Target, PaREP1 family protein from Sulfolobaceae: MPIRDEQTYAKMSYNDFKVAFERLKRGELKLSAWRAYKSLRRMLQSLAMKYDLHRKDTPCAVPKNCMIRVAEELEKYYNGITEMTREALRLFDEWKENYARREDIIKLLKELRFEWISSHLTKEEMNEIEEIKKELENL
Starting binder, a nanobody numbered sequentially along the chain shown: EVQLVESGGGLVQTGGSLRLSCTASGSISGIPFMGWYRQVPGTQYELVAGIVIKESPDYEDSVKGRFTISRDNAKNTLYLQMNSLKPEDTGMYYCAGESDLWPRESWGQGTQVTVSS

Computed backbone of the complex, before any changes:
């Protein structure tokens, strides 16, 4: 089983964010939506481990069916994380139903708060995120 | 819980080929996503190839044209055909899947691929 920890999830979140943006620019909306959803989910998994809200009996820190409950517990530390989680789950549902709304992808990517996991990211990685967010404002 | 078991890794020379298999303990029909991740030493996990239902397969840029992902729903097996292997492809390869029908994201134990020069 792959080792899962706060930093690994944070790095996966960052990578999924970059790929989601790359797919969005290529017009590959369903692939972008899936990666945007995963970016949020990986961030949530990282934060859940920080606050001991993850499941300890499995390598999967936050199952999909627990995401809202975990987000609600985290809301007191991270204002807006519950609604952001609902937006990510909306993208998952769109993707599962074989579509993806471009505006929903852009909204989530703009709203993702990598400051919340920045202790696990390098300065260069944070700079790349900010560059992507500037480009998202022009879309 | 669906269990995933990878096989087919090994040692191969540059330019060689390997075929990885990932057999699931349950049905993979209708599963929205299955894919292969790898961890090259000193790097993060990356999605090498994925199948999203009703989409063309998605490949990481460095493997496009060399790797082919496929799945056989009748055998509950996901494949990764790896051709023109390079030393940079050396790493641990994991099969993974996610679905509403599975209680959690499933990952295999990994299979080692080593490409010698």

Nothing here was tested at the bench: the structures and every effect on binding are a model's predictions.

Variant 1: positions 52, 55, 59 and 98

This variant put tyrosine in place of Val52, valine in place of Glu55, phenylalanine in place of Tyr59 and leucine in place of Glu98. The first three lie in the binder's CDR2, the last in CDR3. Val52 packed against the target's Leu31 and Trp95, and Glu55 paired with its Lys30. Tyr59 made only slight contact with the target's Arg23. Glu98 formed salt bridges with the target's Lys38 and Arg41 and a hydrogen bond to its Tyr37.

After these four mutations, the predicted affinity for the target was much lower, and the model could not settle on a bound arrangement. Two of them removed negative charges that had faced basic target residues, which probably hurt, but the test could not divide the blame. The starting design remained the best.

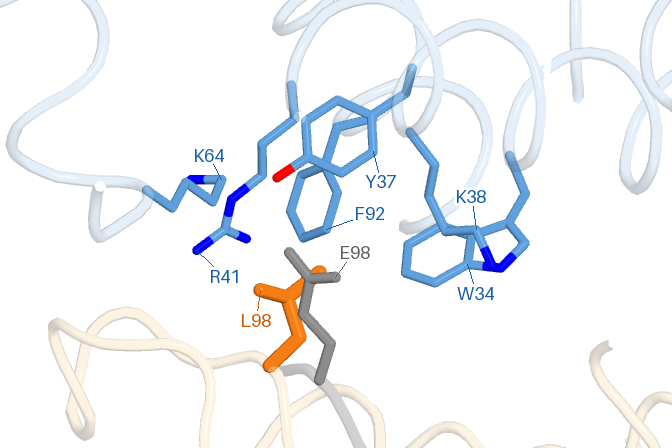
Leucine (orange) in place of the binder's Glu98 (gray), with the target's Trp34, Tyr37, Lys38, Arg41, Lys64 and Phe92 in blue. Each close-up shows one of several predicted models, with close polar atoms joined by dashes; the text follows the consensus of the predictions, so the two can differ.

Variant 2: position 53

Glycine was placed in CDR2 in place of Ile53, whose side chain only grazed the target's Asn98.

Predicted affinity for the glycine variant went up, and the mutation was carried forward. The new residue had no more than a slight contact with the target's Trp95, and the neighboring Lys54 of the binder lost its packing on Asn98. The contacts therefore do not explain the gain. Perhaps a bulky hydrophobic side chain was simply of little use here.

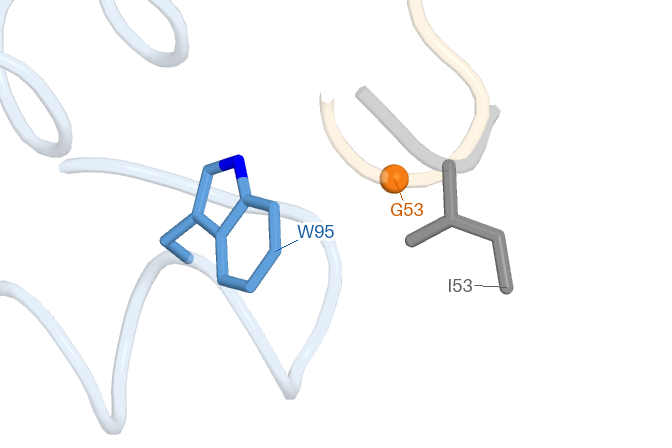
Glycine in place of the binder's Ile53, near the target's Trp95.

Variant 3: position 33

Lysine was tried in place of Phe33 in CDR1. In the best design so far, this phenylalanine packed against the target's Trp34.

With lysine swapped in, the binder ended up much weaker by prediction, without a reliable bound arrangement. A likely reason is that a charged, flexible side chain is a poor substitute for an aromatic ring against tryptophan. Phe33 was kept.

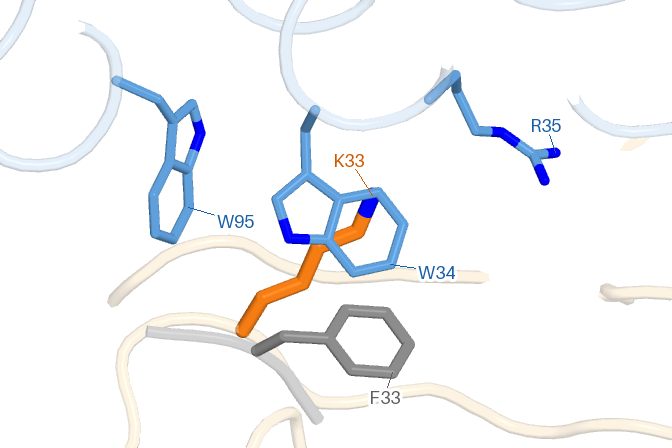
Lysine in place of the binder's Phe33, laid onto the earlier design's pose, with the target's Trp34, Arg35 and Trp95.

Variant 4: positions 52, 53, 55 and 58

Four CDR2 mutations came together: phenylalanine in place of Val52, serine in place of Gly53, aspartate in place of Glu55 and isoleucine in place of Asp58. Val52 packed on the target's Leu31, Trp34 and Trp95, while Gly53 touched Trp95 only lightly. Glu55 paired with the target's Lys30 and packed on Lys30 and Leu31. Asp58 made salt bridges with the target's Arg23 and Arg35 and also packed on Leu31.

The combined mutations severely compromised predicted affinity for the target, and no dependable complex emerged. Isoleucine cannot replace the charge that Asp58 offered two arginines, so that mutation is a reasonable suspect, though not an isolated one. The best design so far was unchanged.

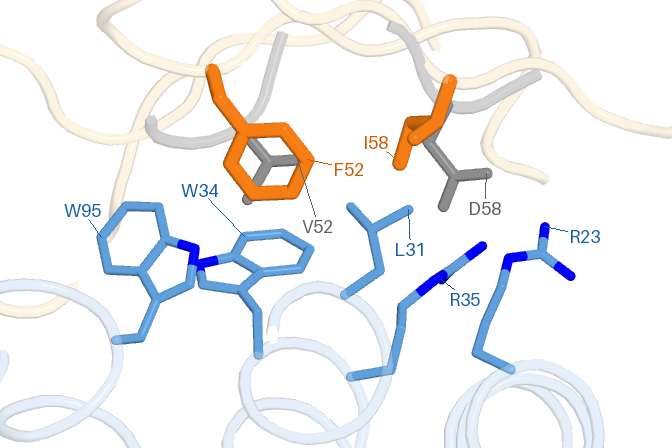
Phenylalanine in place of the binder's Val52 and isoleucine in place of its Asp58, laid onto the earlier design's pose, with the target's Arg23, Leu31, Trp34, Arg35 and Trp95.

Variant 5: position 105

Glutamine was placed in CDR3 in place of Glu105, which formed salt bridges with the target's Lys38 and Arg42.

The prediction flagged a large affinity loss for this single mutation, again with no trustworthy placement on the target. Glutamine is close to glutamate in size but carries no charge, so the lost attraction to the target's basic residues is the likely cause. Glu105 stayed.

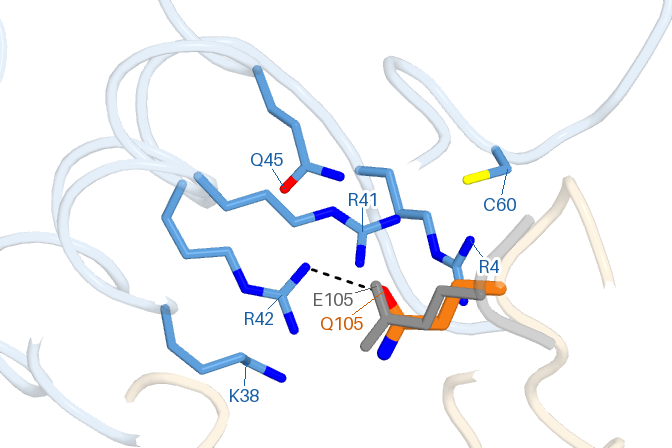
Glutamine in place of the binder's Glu105, with the target's Arg4, Lys38, Arg41, Arg42, Gln45 and Cys60.

Variant 6: position 98

Aspartate took the place of Glu98 in CDR3. The glutamate had salt bridges with the target's Lys38 and Arg41 and a hydrogen bond to its Tyr37.

Carrying aspartate, the binder was predicted to attach to the target less firmly. Both salt bridges survived, but the hydrogen bond to Tyr37 did not. Since the charge was preserved, the shorter side chain probably suited this spot less well. The best design so far kept Glu98.

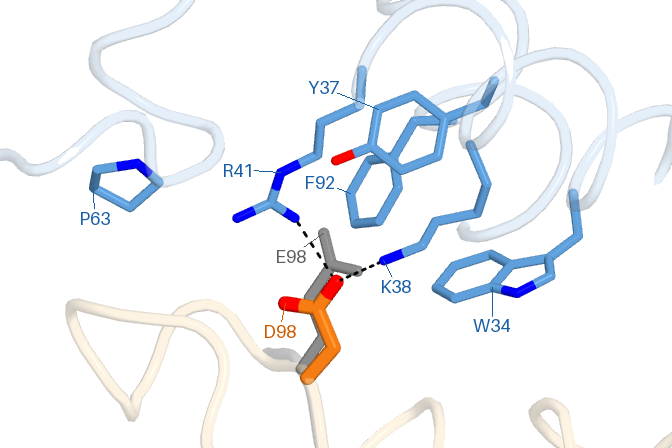
Aspartate in place of the binder's Glu98, with the target's Trp34, Tyr37, Lys38, Arg41, Pro63 and Phe92.

Variant 7: positions 32, 52, 58 and 98

This variant combined aspartate in place of Pro32 in CDR1, leucine in place of Val52 and isoleucine in place of Asp58 in CDR2, and aspartate in place of Glu98 in CDR3. Pro32 packed on the target's Trp95. Val52 packed on Leu31, Trp34 and Trp95, Asp58 paired with Arg23 and Arg35, and Glu98 paired with Lys38 and Arg41, all on the target.

After the four mutations, predicted affinity for the target was far lower, and the binding arrangement could not be modelled with confidence. Loss of the charge at position 58 may again have contributed, but nothing here separates it from the other changes. None was carried forward.

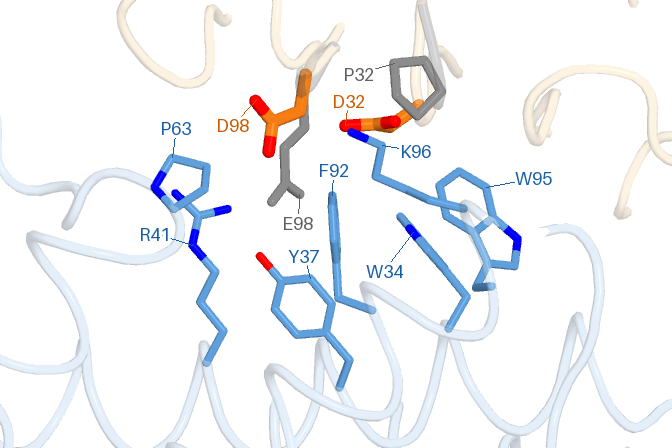
Aspartate in place of the binder's Glu98 and Pro32, laid onto the earlier design's pose, with the target's Trp34, Tyr37, Arg41, Pro63, Phe92, Trp95 and Lys96.

Variant 8: position 53

Leucine was tried in place of Gly53 in CDR2, where the glycine made only slight contact with the target's Trp95.

Predicted affinity for the leucine variant went down. The larger side chain merely brushed the target's Asn98, while the binder's Val52 lost its packing on Trp34 and its Asp58 came near the like-charged Glu28 of the target. The added bulk probably disturbed neighboring contacts without earning a useful one. Gly53 was retained.

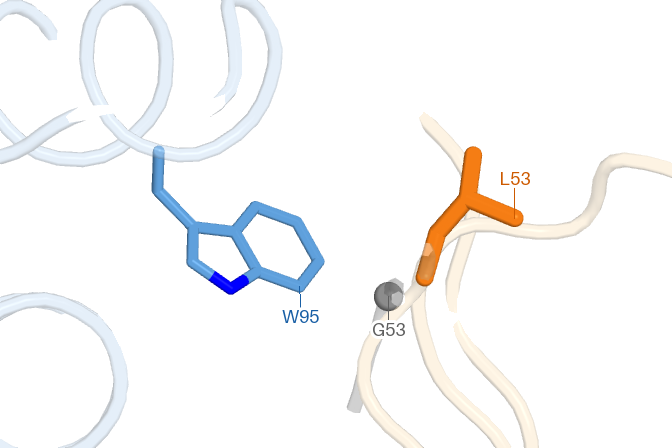
Leucine in place of the binder's Gly53, near the target's Trp95.

Variant 9: position 32

Glutamate replaced Pro32 in CDR1. The proline packed on the target's Trp95.

With glutamate swapped in, the binder ended up much stronger by prediction, and the mutation joined the best design so far. Glu32 kept the contact with Trp95 and added both packing and a salt bridge with the target's Lys96. Elsewhere, Glu98 lost its hydrogen bond to Tyr37 and Asp100 its packing on Phe92. The longer side chain's reach to Lys96 likely helped, although the contacts do not show how much the charge itself mattered.

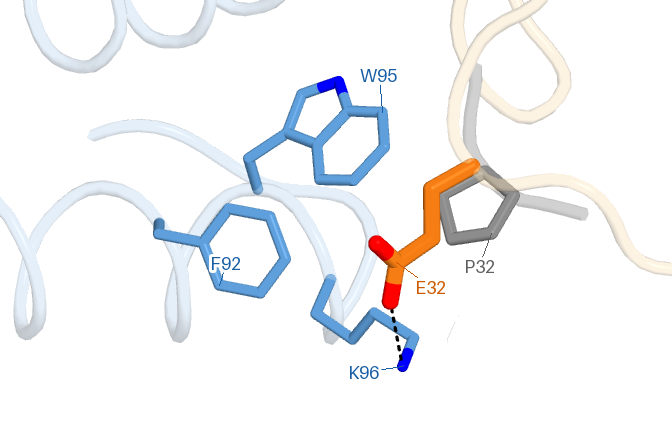
Glutamate in place of the binder's Pro32, with the target's Phe92, Trp95 and Lys96.

Variant 10: position 104

Asparagine was placed in CDR3 in place of Arg104. The arginine packed on the target's Thr58 and Cys60 but sat close to its Arg55, a residue of like charge.

The asparagine mutation spared predicted affinity for the target, which stayed about the same. Asn104 still packed on Thr58. The binder's Leu47 lost its contact with the target's Arg35, and its Tyr94 lost one with Pro2. Relief from the like-charge pair may have offset these losses. With no clear gain, Arg104 remained.

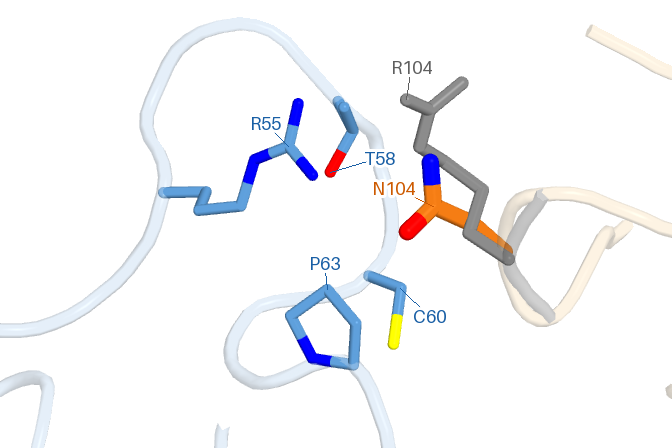
Asparagine in place of the binder's Arg104, with the target's Arg55, Thr58, Cys60 and Pro63.

Variant 11: position 55

Glycine was tried in place of Glu55 in CDR2, which paired with the target's Lys30 and packed on Lys30 and Leu31.

The prediction flagged little or no change in affinity. Gly55 had no lasting contact with the target, but the binder's Asp58 gained a salt bridge with Arg35 and was no longer close to Glu28. Those shifts may have made up for the lost pairing. Glu55 was kept in the best design so far.

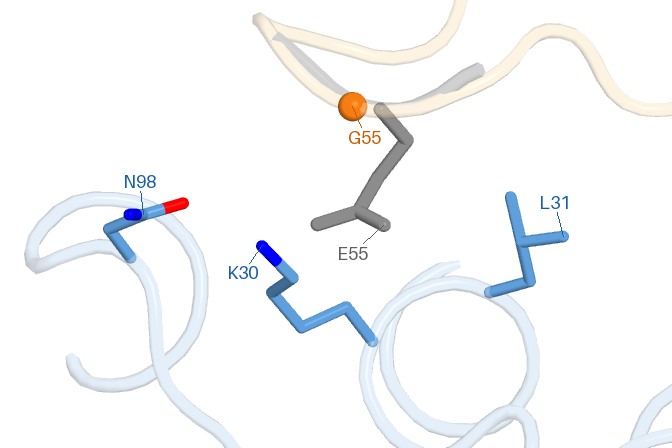
Glycine in place of the binder's Glu55, with the target's Lys30, Leu31 and Asn98.

Variant 12: position 32

Methionine was placed in CDR1 in place of Glu32, which packed on the target's Trp95 and Lys96 and formed a salt bridge with Lys96.

Carrying methionine, the binder was predicted to attach to the target with about equal firmness. The salt bridge was gone, but Met32 packed on Phe92 as well as Trp95 and Lys96. Hydrophobic contact probably compensated for the missing charge. Glu32 stayed.

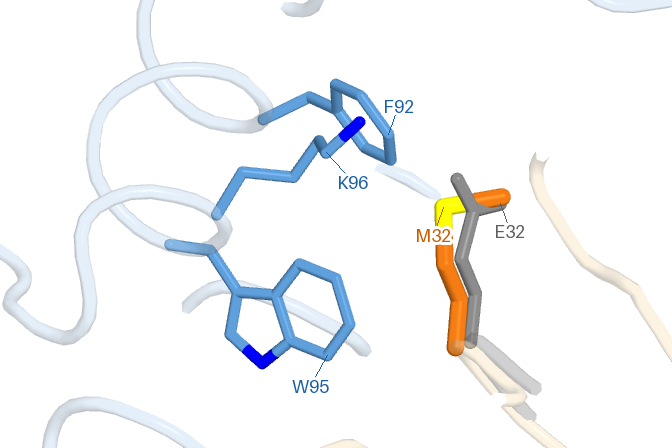
Methionine in place of the binder's Glu32, with the target's Phe92, Trp95 and Lys96.

Variant 13: position 33

Leucine replaced Phe33 in CDR1, where the phenylalanine packed on the target's Trp34.

After this mutation, predicted affinity for the target was much lower. Leu33 still packed on Trp34, and the binder's Asp58 even gained a salt bridge with Arg35. The contact list alone thus does not account for the drop; the loss of the aromatic ring is the likeliest reason. Phe33 was kept.

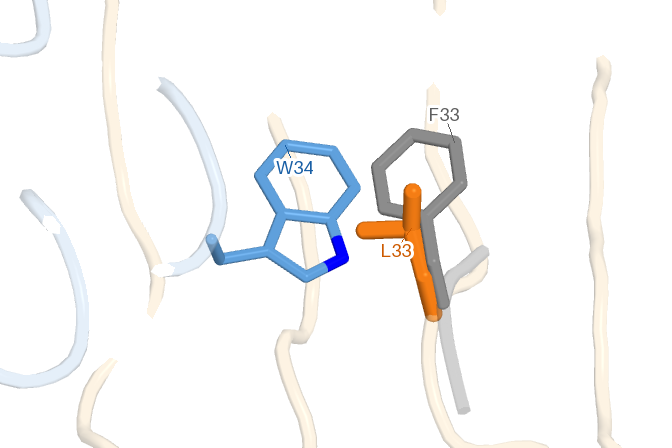
Leucine in place of the binder's Phe33, against the target's Trp34.

Variant 14: positions 52, 58, 104 and 105

Here arginine replaced Val52 and tryptophan replaced Asp58 in CDR2, while leucine replaced both Arg104 and Glu105 in CDR3. Val52 packed on the target's Leu31, Trp34 and Trp95. Asp58 paired with Arg23 and packed on Leu31, though it sat near Glu28. Arg104 packed on Thr58 and Cys60, and Glu105 paired with Lys38 and Arg42.

Predicted affinity for the combined variant went down sharply, with no credible bound arrangement. Removing the charge of Glu105 probably contributed, as it had proved costly by prediction when changed alone; the other shares are unknown. The best design so far stood.

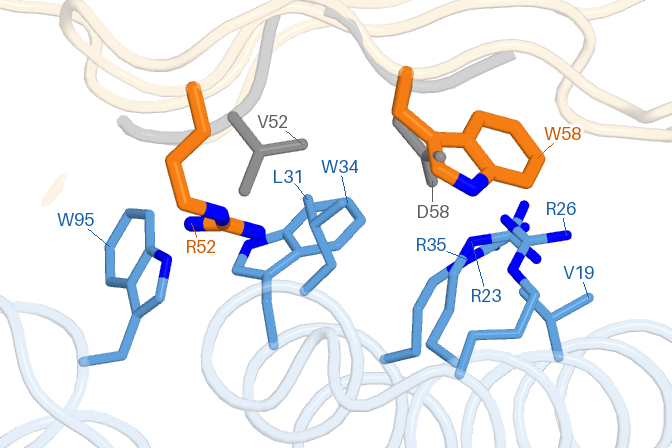
Arginine in place of the binder's Val52 and tryptophan in place of its Asp58, laid onto the earlier design's pose, with the target's Val19, Arg23, Arg26, Leu31, Trp34, Arg35 and Trp95.

Variant 15: positions 30, 52, 55 and 104

This variant joined alanine in place of Gly30 in CDR1, phenylalanine in place of Val52 and aspartate in place of Glu55 in CDR2, and asparagine in place of Arg104 in CDR3. Gly30 had no lasting target contact. Val52 packed on the target's Leu31, Trp34 and Trp95, Glu55 paired with Lys30, and Arg104 packed on Thr58 and Cys60 near the like-charged Arg55.

With all four swapped in, the binder ended up stronger by prediction, and all four were carried forward. Phe52 packed on the same three target residues, Asp55 kept the salt bridge with Lys30, and Asn104 moved to Pro63. Ala30 still touched nothing steadily. The larger aromatic surface at position 52 may have helped, but no single mutation can be credited.

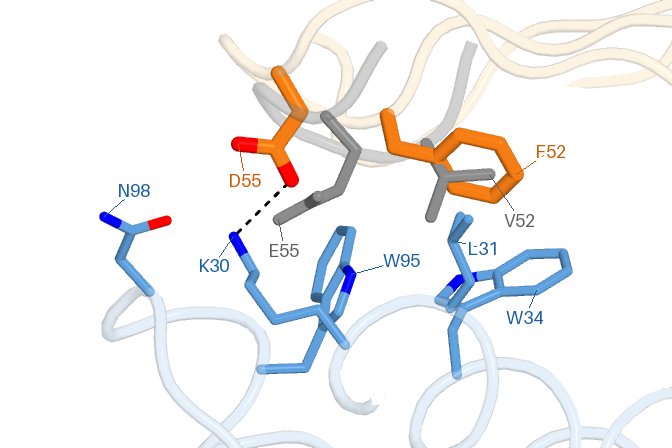
Phenylalanine in place of the binder's Val52 and aspartate in place of its Glu55, with the target's Lys30, Leu31, Trp34, Trp95 and Asn98.

Variant 16: position 33

Leucine was tried again in place of Phe33, now in the updated design. The phenylalanine still packed on the target's Trp34.

The leucine mutation strongly compromised predicted affinity for the target. Leu33 kept its contact with Trp34, the binder's Asp100 gained a salt bridge with Lys64, and its Asn104 packed on Thr58. As those gains did not rescue the variant, an aromatic side chain again seems to be what was missed. Phe33 remained.

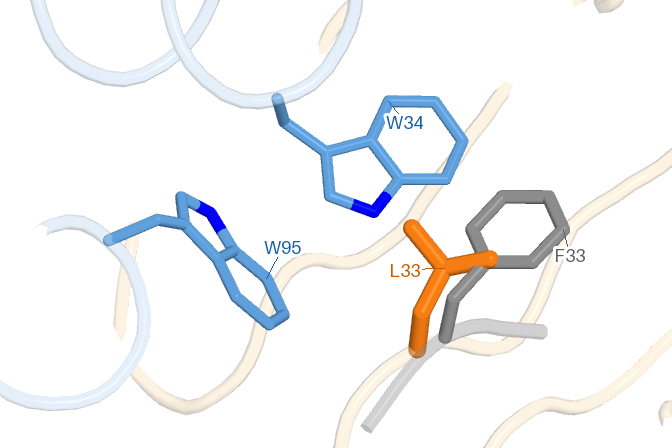
Leucine in place of the binder's Phe33 in the updated design, with the target's Trp34 and Trp95.

Variant 17: positions 52, 53, 59 and 100

The mutations were tyrosine in place of Phe52, threonine in place of Gly53 and glycine in place of Tyr59, all in CDR2, plus asparagine in place of Asp100 in CDR3. Phe52 packed on the target's Leu31, Trp34 and Trp95, and Gly53 had no steady contact. The backbone of Tyr59 made a hydrogen bond to the target's Arg23, and Asp100 formed a salt bridge with Lys96.

The prediction flagged a large affinity loss for the combination, and the model gave no reliable complex. Asparagine lacks the charge that Asp100 offered Lys96, a plausible part of the loss, but the four effects cannot be separated. None was adopted.

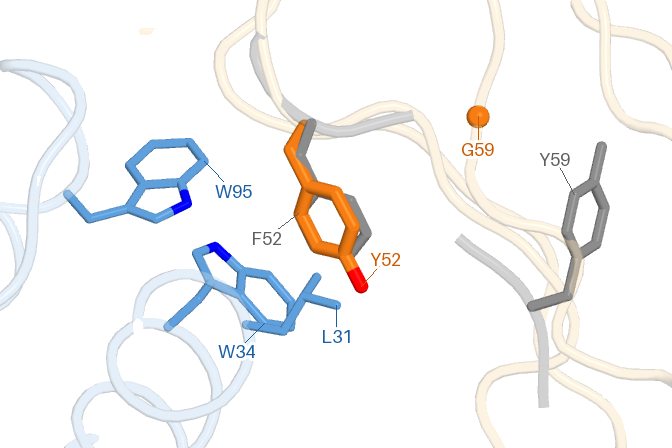
Tyrosine in place of the binder's Phe52 and glycine in place of its Tyr59, laid onto the earlier design's pose, with the target's Leu31, Trp34 and Trp95.

The best design overall

Variant 15 finished as the best, with a predicted affinity far above the starting design's. It carried Ala30, Glu32, Phe52, Gly53, Asp55 and Asn104: EVQLVESGGGLVQTGGSLRLSCTASGSISAIEFMGWYRQVPGTQYELVAGIFGKDSPDYEDSVKGRFTISRDNAKNTLYLQMNSLKPEDTGMYYCAGESDLWPNESWGQGTQVTVSS

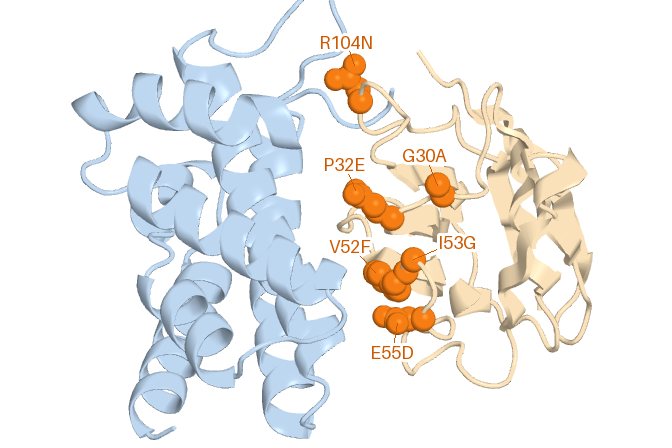
The whole final complex, with the target in pale blue, the binder in pale orange and the side chains that differ from the start as orange spheres.

What this target wants from a binder

The target offered tryptophans, Trp34 and Trp95, amid many lysines and arginines. The predictions favor answering the first with hydrophobic side chains and the second with acidic ones.

Position 33 called for phenylalanine: lysine and leucine were both predicted to be far worse. Position 52 seemed to suit a hydrophobic side chain, with phenylalanine present in the best design, though every change there came in company. At position 32, glutamate and methionine were predicted to do about equally well, and glutamate far better than the original proline, so reach and contact seemed to matter more than charge alone.

Among the acids, Glu105 had the clearest support, since losing only its charge was predicted to be very costly. Position 98 favored glutamate over the shorter aspartate. Asp58 and Asp100 also faced basic target residues and are prudent to keep, but they were replaced only in groups. Position 55 looked more forgiving, as glycine there was predicted to change little.

Position 53 favored glycine over isoleucine and leucine. Position 104 tolerated asparagine in place of arginine. The predictions advise against giving up the aromatic ring at 33, neutralizing the acid at 105 or adding hydrophobic bulk at 53.